Student: The target is DNA damage-inducible protein I, with this sequence: MRIEVTIAKTSPLPAGAIDALAGELSRRIQYAFPDNESHVSVRYASANNLSVIGATKEDKQRISEILQETWESADDWFVSE

The starting design is a helical minibinder: MSEESFRISYREIEEIMEEVMEEAEEEGLSKEEAEEIFRERVIERIGRPVGGDDKALISLIIVLMLLYFLLKMLDEEEED

In silico complex, binder last:
């Protein structure tokens, strides 16, 4: 499965946040789907978007739960000055 | 001052998301219009201290919430 995230260039994230988000999402997705090959990409583009390719409806529901867990714990895995 | 006094839960975000999704359906809002309303309501719920040292963390959290919102909107379109 492939998860492609784009962040609008008009609302840029702090330095290192793109890499941190990609890394944390990749770890959580691999943990949730250990038998699947998964790729997570995060990049800037003209608009915010989320594309999930090669996923069932049940997989997309699990991904939405992972997103919730990720923002709930953001102060744990993302450290800013 | 306490830099850790601010926190927003997923429950508060789900409440905002449900409100925005209902309004988008009722008024026929575009994806971009719904995103703007969602962002504005999240910022209101967070309160005044958006700047300072927490700005980076808040920006990241808002983006994650937007991605969750977008994923849910796509799923509902497929069920139509």

How does it sit?

Tutor: Its third helix does most of the work. Binder Leu60, Ile61, Leu64, Met65 and Tyr68 cover a largely hydrophobic target patch around Leu21, Trp71 and Trp77, while binder Tyr10 and Ile13 reach that Trp71 from the first helix. Salt bridges and hydrogen bonds line the edges. Every structure and effect we discuss comes from computation, with nothing measured.

Student: How do arginine 7 to leucine, leucine 60 to arginine, leucine 66 to methionine and leucine 67 to isoleucine together alter recognition?

Tutor: Predicted recognition worsens greatly, and the binder cannot be placed reliably. Binder Arg7 loses the charge that pairs with target Asp75, while position 60 brings a charge to target Leu21, Trp77 and Phe78. Either could be costly, but the replacements cannot be separated.

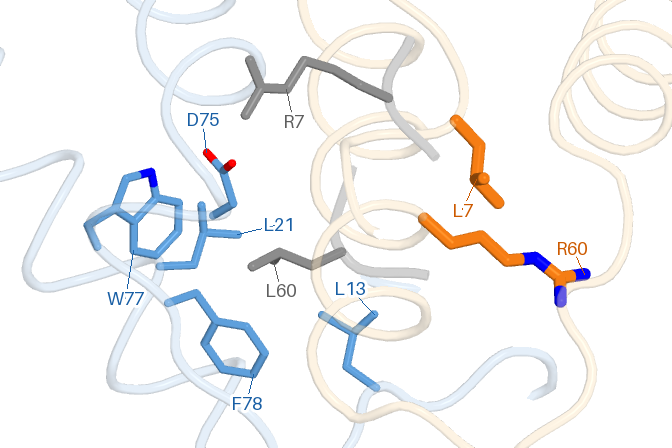
Leucine 60 to arginine and arginine 7 to leucine, overlaid on the earlier pose near target Leu21, Asp75 and Trp77, with old side chains gray, new ones orange and target residues blue. Only one of the repeated predictions is pictured each time, with dashes for its possible hydrogen bonds; a bond that most other predictions lack is treated as absent in the text.

Student: Should aspartate 53 to leucine, alanine 56 to valine, leucine 57 to asparagine and glutamate 79 to arginine bind worse than the running best?

Tutor: Yes, worse by prediction, with an uncertain pose. In the running best, binder Ala56 meets target Pro14, and binder Leu57 rests on target Ala74 and Asp75. Crowding the first or making the second polar might explain it.

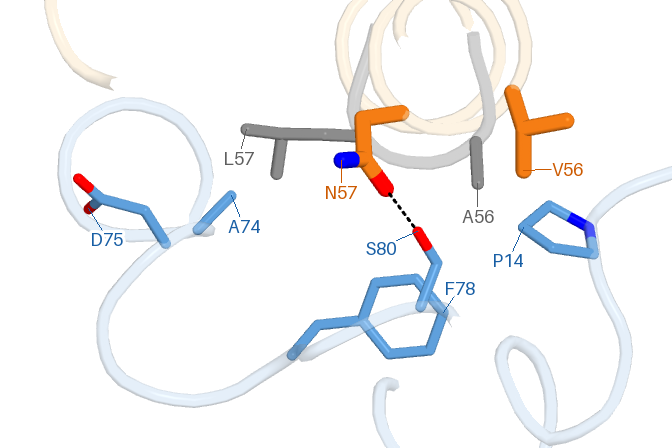
Leucine 57 to asparagine and alanine 56 to valine, near target Pro14, Ala74 and Asp75.

Student: What's the effect of alanine 56 to valine, leucine 64 to valine, leucine 70 to isoleucine and leucine 71 to threonine?

Tutor: Negative, as modelled, and no dependable pose emerges. Binder Leu64 normally meets target Leu21, Thr70 and Trp71, and binder Leu71 fits among target Leu50, Lys60, Ile63 and Ser64. Shorter side chains may leave gaps at both sites.

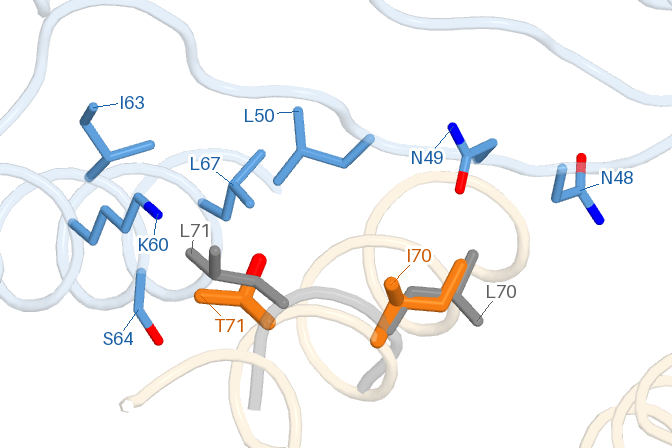
Leucine 71 to threonine and leucine 70 to isoleucine, near target Asn48, Leu50 and Ile63.

Student: Does the variant with isoleucine 13 to phenylalanine and leucine 70 to phenylalanine bind more tightly?

Tutor: No, predicted binding is weaker and the placement doubtful. Binder Ile13 lies against target Trp71, and binder Leu70 against target Asn48 and Asn49. A rigid ring may be too bulky at either spot.

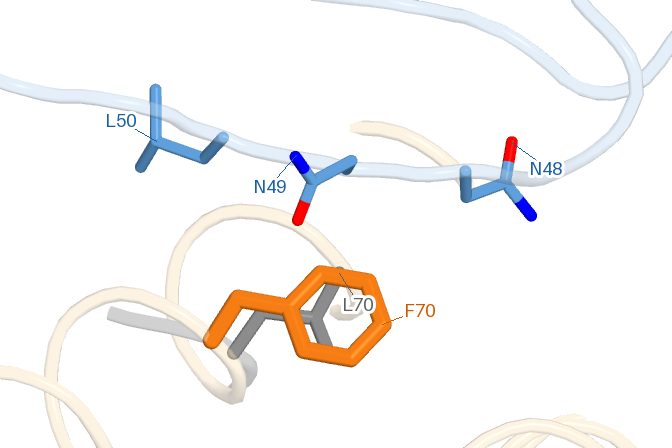
Leucine 70 to phenylalanine, beside target Asn48, Asn49 and Leu50.

Student: How does isoleucine 61 to glutamine alter recognition?

Tutor: It improves in the prediction, giving a new running best. Binder Gln61 keeps isoleucine's contacts with target Trp71 and Ala74 and adds a hydrogen bond to that tryptophan's backbone. This probably outweighs binder Tyr10 losing touch with target Glu72.

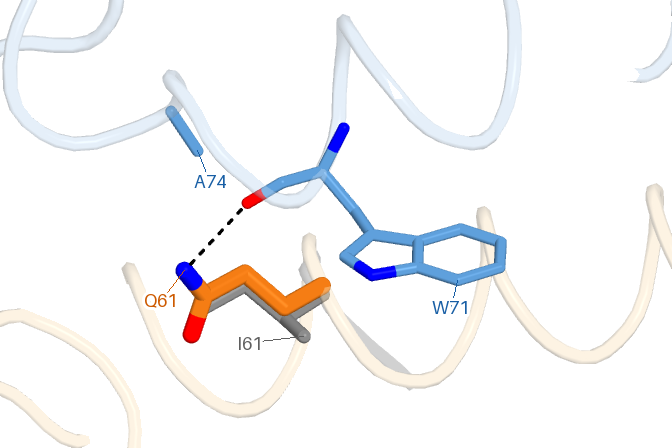
Isoleucine 61 to glutamine, beside target Trp71 and Ala74.

Student: Should leucine 57 to phenylalanine with leucine 70 to valine bind worse?

Tutor: Yes, far worse is the expectation, with no trustworthy pose. The ring may not fit where binder Leu57 meets target Ala74 and Asp75, or valine, which favors helices less than leucine, may sit poorly by target Asn48 and Asn49.

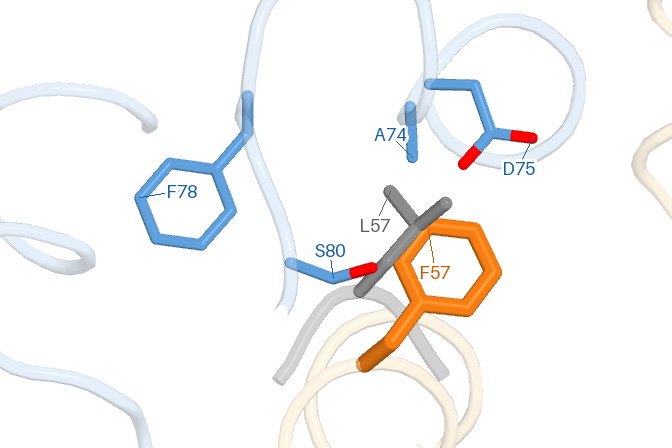
Leucine 57 to phenylalanine, near target Ala74, Asp75 and Phe78.

Student: What's the effect of valine 63 to glutamine?

Tutor: Neutral, computationally, so valine stays. Binder Gln63 retains the contact with target Leu13, reaches target Ile7 and hydrogen-bonds to target Asn48. However, binder Leu60 slips off target Leu21, which may cancel the gain.

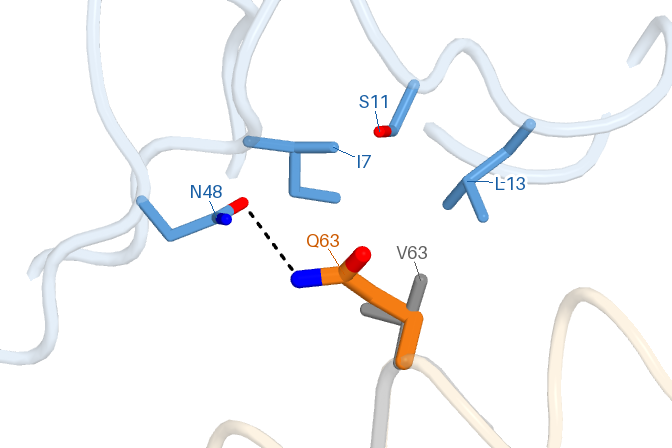
Valine 63 to glutamine, among target Ile7, Leu13 and Asn48.

Student: Does glutamine 61 to methionine tighten binding?

Tutor: No, it is predicted to weaken it. Methionine only grazes target Trp71 and Ala74, and the backbone hydrogen bond disappears. Since glutamine also beats isoleucine, its amide seems to be what this position needs.

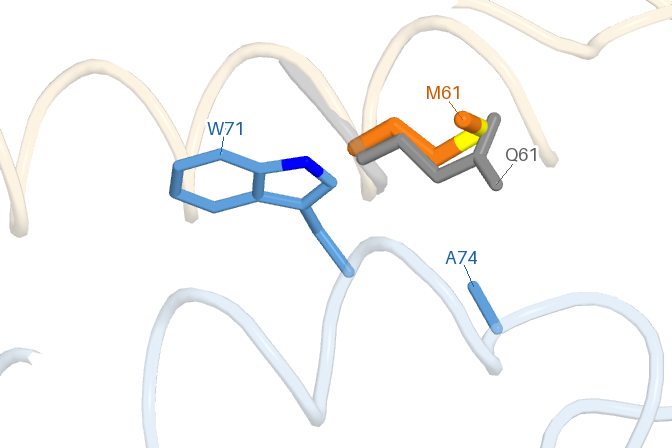
Glutamine 61 to methionine, beside target Trp71 and Ala74.

Student: What does lysine 31 to glutamate do to recognition?

Tutor: Modelled recognition worsens. Binder Lys31, on the second helix, hydrogen-bonds to target Asn49, whereas glutamate finds no lasting partner. Binder Leu60, Val63 and Leu67 also lose contacts, suggesting that the charge reversal shifts the wider fit.

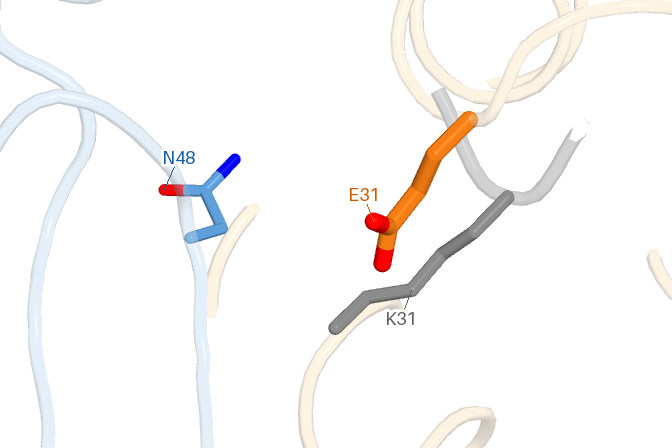
Lysine 31 to glutamate near target Asn48, with the old binder overlaid on the new pose.

Student: Would aspartate 54 to histidine with tyrosine 68 to asparagine bind worse?

Tutor: Yes, that is the prediction. Binder position 54 makes no steady contact either way. Binder Asn68 still touches target Ser64, Leu67 and Trp71, and gains a hydrogen bond to the serine. I suspect this cannot make up for tyrosine's broad ring, though histidine may contribute too.

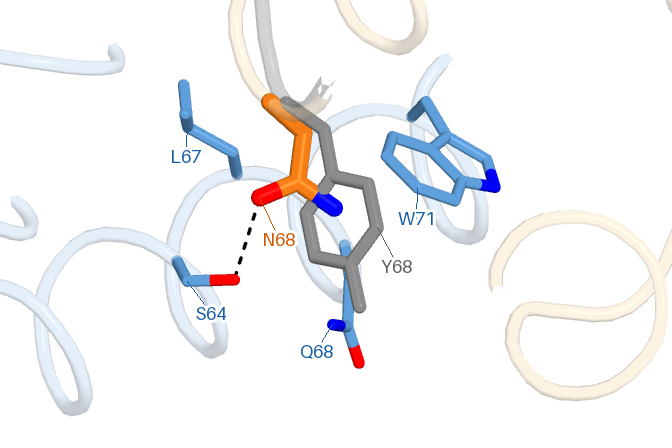
Tyrosine 68 to asparagine, among target Ser64, Leu67 and Trp71.

Student: And the effect of arginine 39 to lysine, leucine 60 to arginine, leucine 64 to methionine and leucine 71 to isoleucine?

Tutor: Strongly negative in the computation, leaving the pose unresolved. Binder Arg39 lies off the interface, but the leucines are central to it. Both variants with arginine facing target Trp77 and Phe78 fare very poorly, which is suggestive, although neither isolates it.

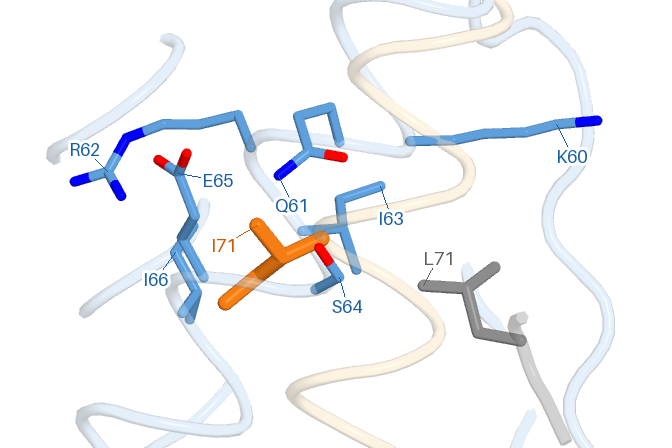
Leucine 71 to isoleucine, overlaid on the earlier pose near target Lys60, Ile63 and Ser64.

Student: Does aspartate 54 to asparagine bind more tightly?

Tutor: No, predicted binding is essentially unchanged. Neither side chain holds on to the target from this binder loop, so the charge appears to matter little.

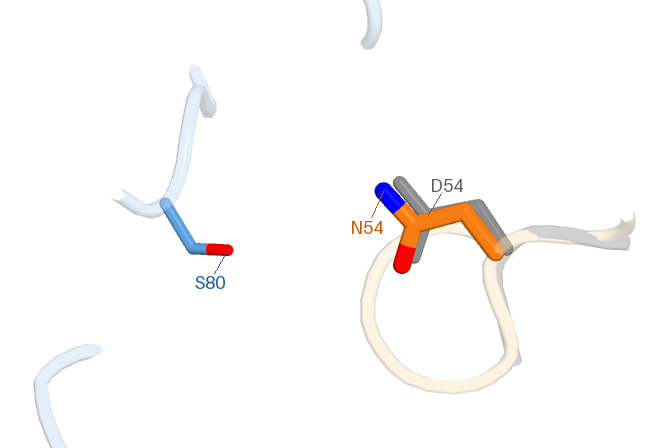
Aspartate 54 to asparagine, near target Ser80.

Student: How does leucine 71 to aspartate alter recognition?

Tutor: Predicted recognition worsens sharply, and the binder has no reliable placement. Binder Leu71 nestles against target Leu50 and Ile63. Aspartate probably leaves that space underfilled and buries a charge, which nearby target Lys60 apparently cannot offset.

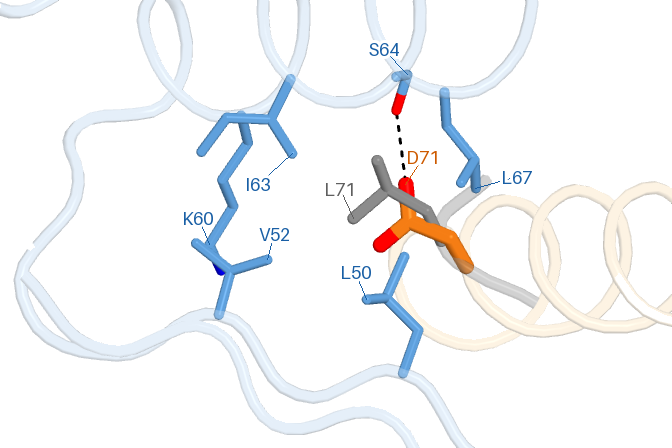
Leucine 71 to aspartate, among target Leu50, Lys60 and Ile63.

Student: Should isoleucine 13 to valine with aspartate 75 to leucine bind worse?

Tutor: No, it is expected to bind better and becomes the running best. Binder Val13 still meets target Trp71. Where binder Asp75 only brushes target Lys60, leucine lies along Lys60 and Gln61, whose stems offer nonpolar surface. That may be the gain, though valine could share the credit. It comes despite lost hydrogen bonds from binder Lys31 to target Asn49 and binder Lys72 to target Gln61.

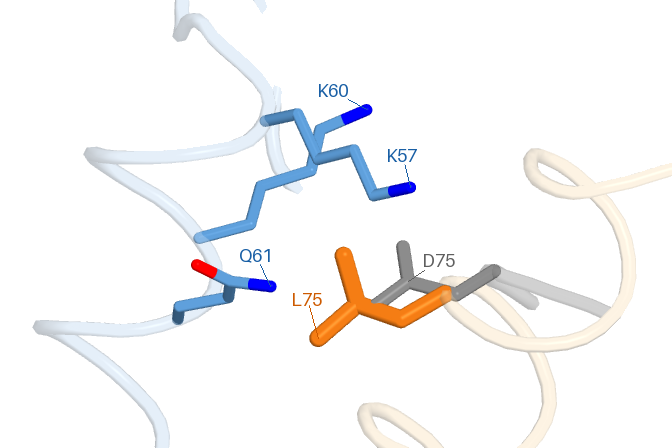
Aspartate 75 to leucine, near target Lys57, Lys60 and Gln61.

Student: What about arginine 7 to lysine with leucine 66 to serine?

Tutor: Neutral, as predicted. Binder position 7 now lacks a steady partner with either residue, and position 66 only skims target Asn48. Binder Val63 picks up target Ile7, without evident benefit.

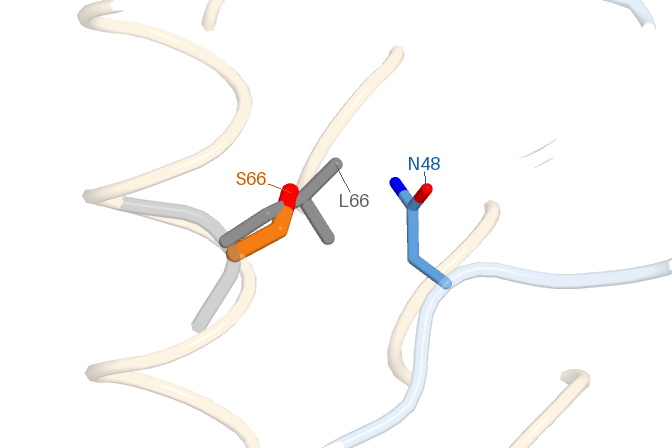
Leucine 66 to serine, beside target Asn48.

Student: Do methionine 1 to serine, serine 59 to alanine, valine 63 to glutamine and leucine 64 to isoleucine tighten binding?

Tutor: Yes, modelled binding is tighter, and this becomes the running best. Binder Ile64 keeps target Leu21, Thr70 and Trp71 and adds target Leu67 and Trp77. Binder Gln63 again reaches target Ile7 and Asn48, while positions 1 and 59 hardly engage. Elsewhere, binder Asp54 gains a hydrogen bond to target Ser80, and binder Leu60 leaves target Leu21. Glutamine alone is neutral, so isoleucine's fit is a plausible cause, but an unproven one.

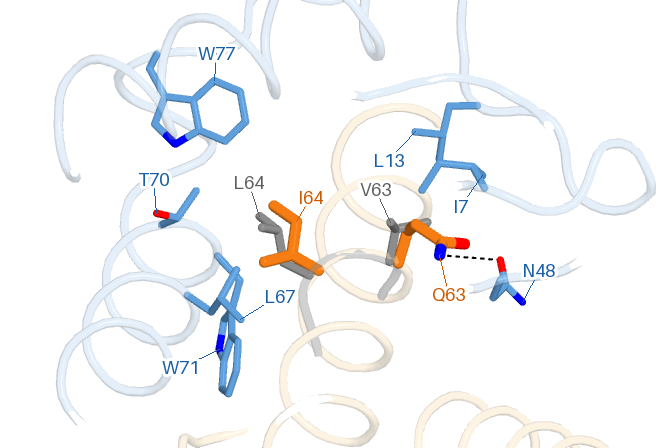
Leucine 64 to isoleucine and valine 63 to glutamine, among target Ile7, Asn48, Trp71 and Trp77.

Student: How does glutamate 32 to glutamine alter recognition?

Tutor: It is unchanged in the prediction. Neither residue makes lasting contact with the target from the binder's second helix.

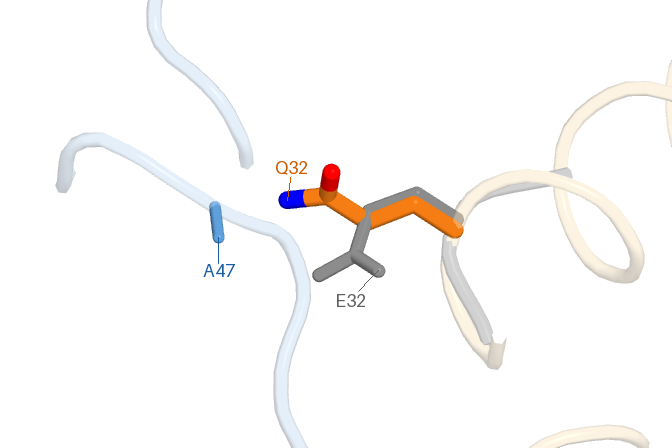
Glutamate 32 to glutamine, near target Ala47.

Student: Should proline 49 to arginine bind worse?

Tutor: Yes, it is computed to. Neither residue engages the target, and binder Tyr68 gains target Gln68 as binder Leu71 loses target Leu67, so the contacts give no clear explanation. Perhaps proline's stiffness helps shape this binder loop.

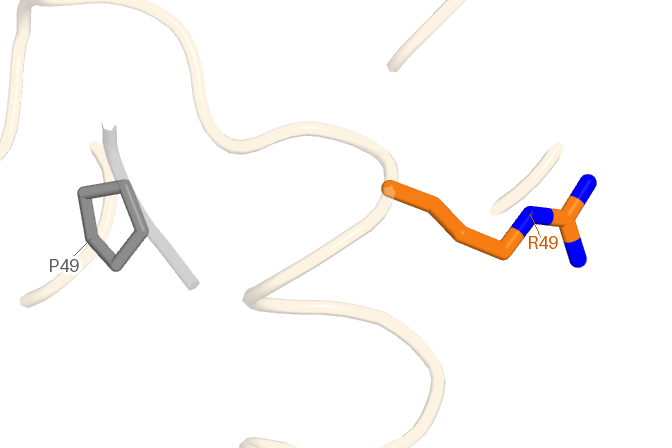
Proline 49 to arginine, with the old binder overlaid on the new pose and no target residue close enough to draw.

Student: What's the effect of leucine 70 to alanine?

Tutor: Neutral by prediction, so leucine stays. Alanine trades target Asn48 and Asn49 for target Leu50. Binder Gln63 and Leu66 also let go of that Asn48, while binder Leu60 regains target Leu21. A large side chain seems unnecessary here.

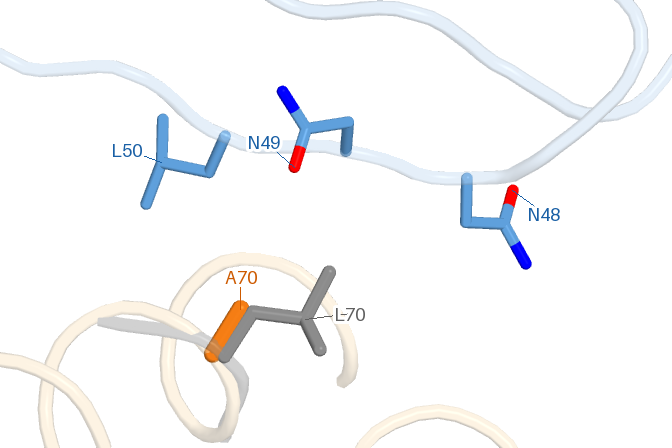
Leucine 70 to alanine, beside target Asn48, Asn49 and Leu50.

Student: Which design is best overall?

Tutor: The one carrying Ser1, Val13, Ala59, Gln61, Gln63, Ile64 and Leu75. It is predicted to bind far better than the start, with a confidently modelled interface. Its sequence is: SSEESFRISYREVEEIMEEVMEEAEEEGLSKEEAEEIFRERVIERIGRPVGGDDKALIALQIQIMLLYFLLKMLLEEEED

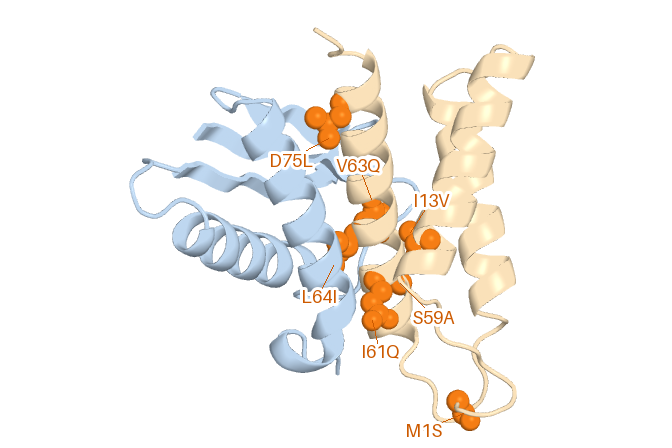
The final complex, with the target pale blue, the binder pale orange and side chains that differ from the start as orange spheres.

Student: So what does this target want from a binder?

Tutor: The predictions favor a helix with well-fitted nonpolar side chains: binder Leu60 and Ile64 over the patch around target Trp77, Tyr68 against target Trp71, and Leu71 by target Leu50 and Ile63. They favor glutamine at binder position 61, bonding to the backbone of target Trp71. Binder Val13 with Leu75 helps as a pair, and Gln63 belongs to a successful combination. Binder positions 32, 54, 66 and 70 tolerate the mild or smaller replacements seen in neutral variants.

The clearest things to avoid in the binder are aspartate at 71, methionine at 61, glutamate at 31 and arginine in place of Pro49. With less certainty, since they come with other replacements, the predictions also disfavor arginine at 60, asparagine at 57 or 68, and phenylalanine at 13, 57 or 70.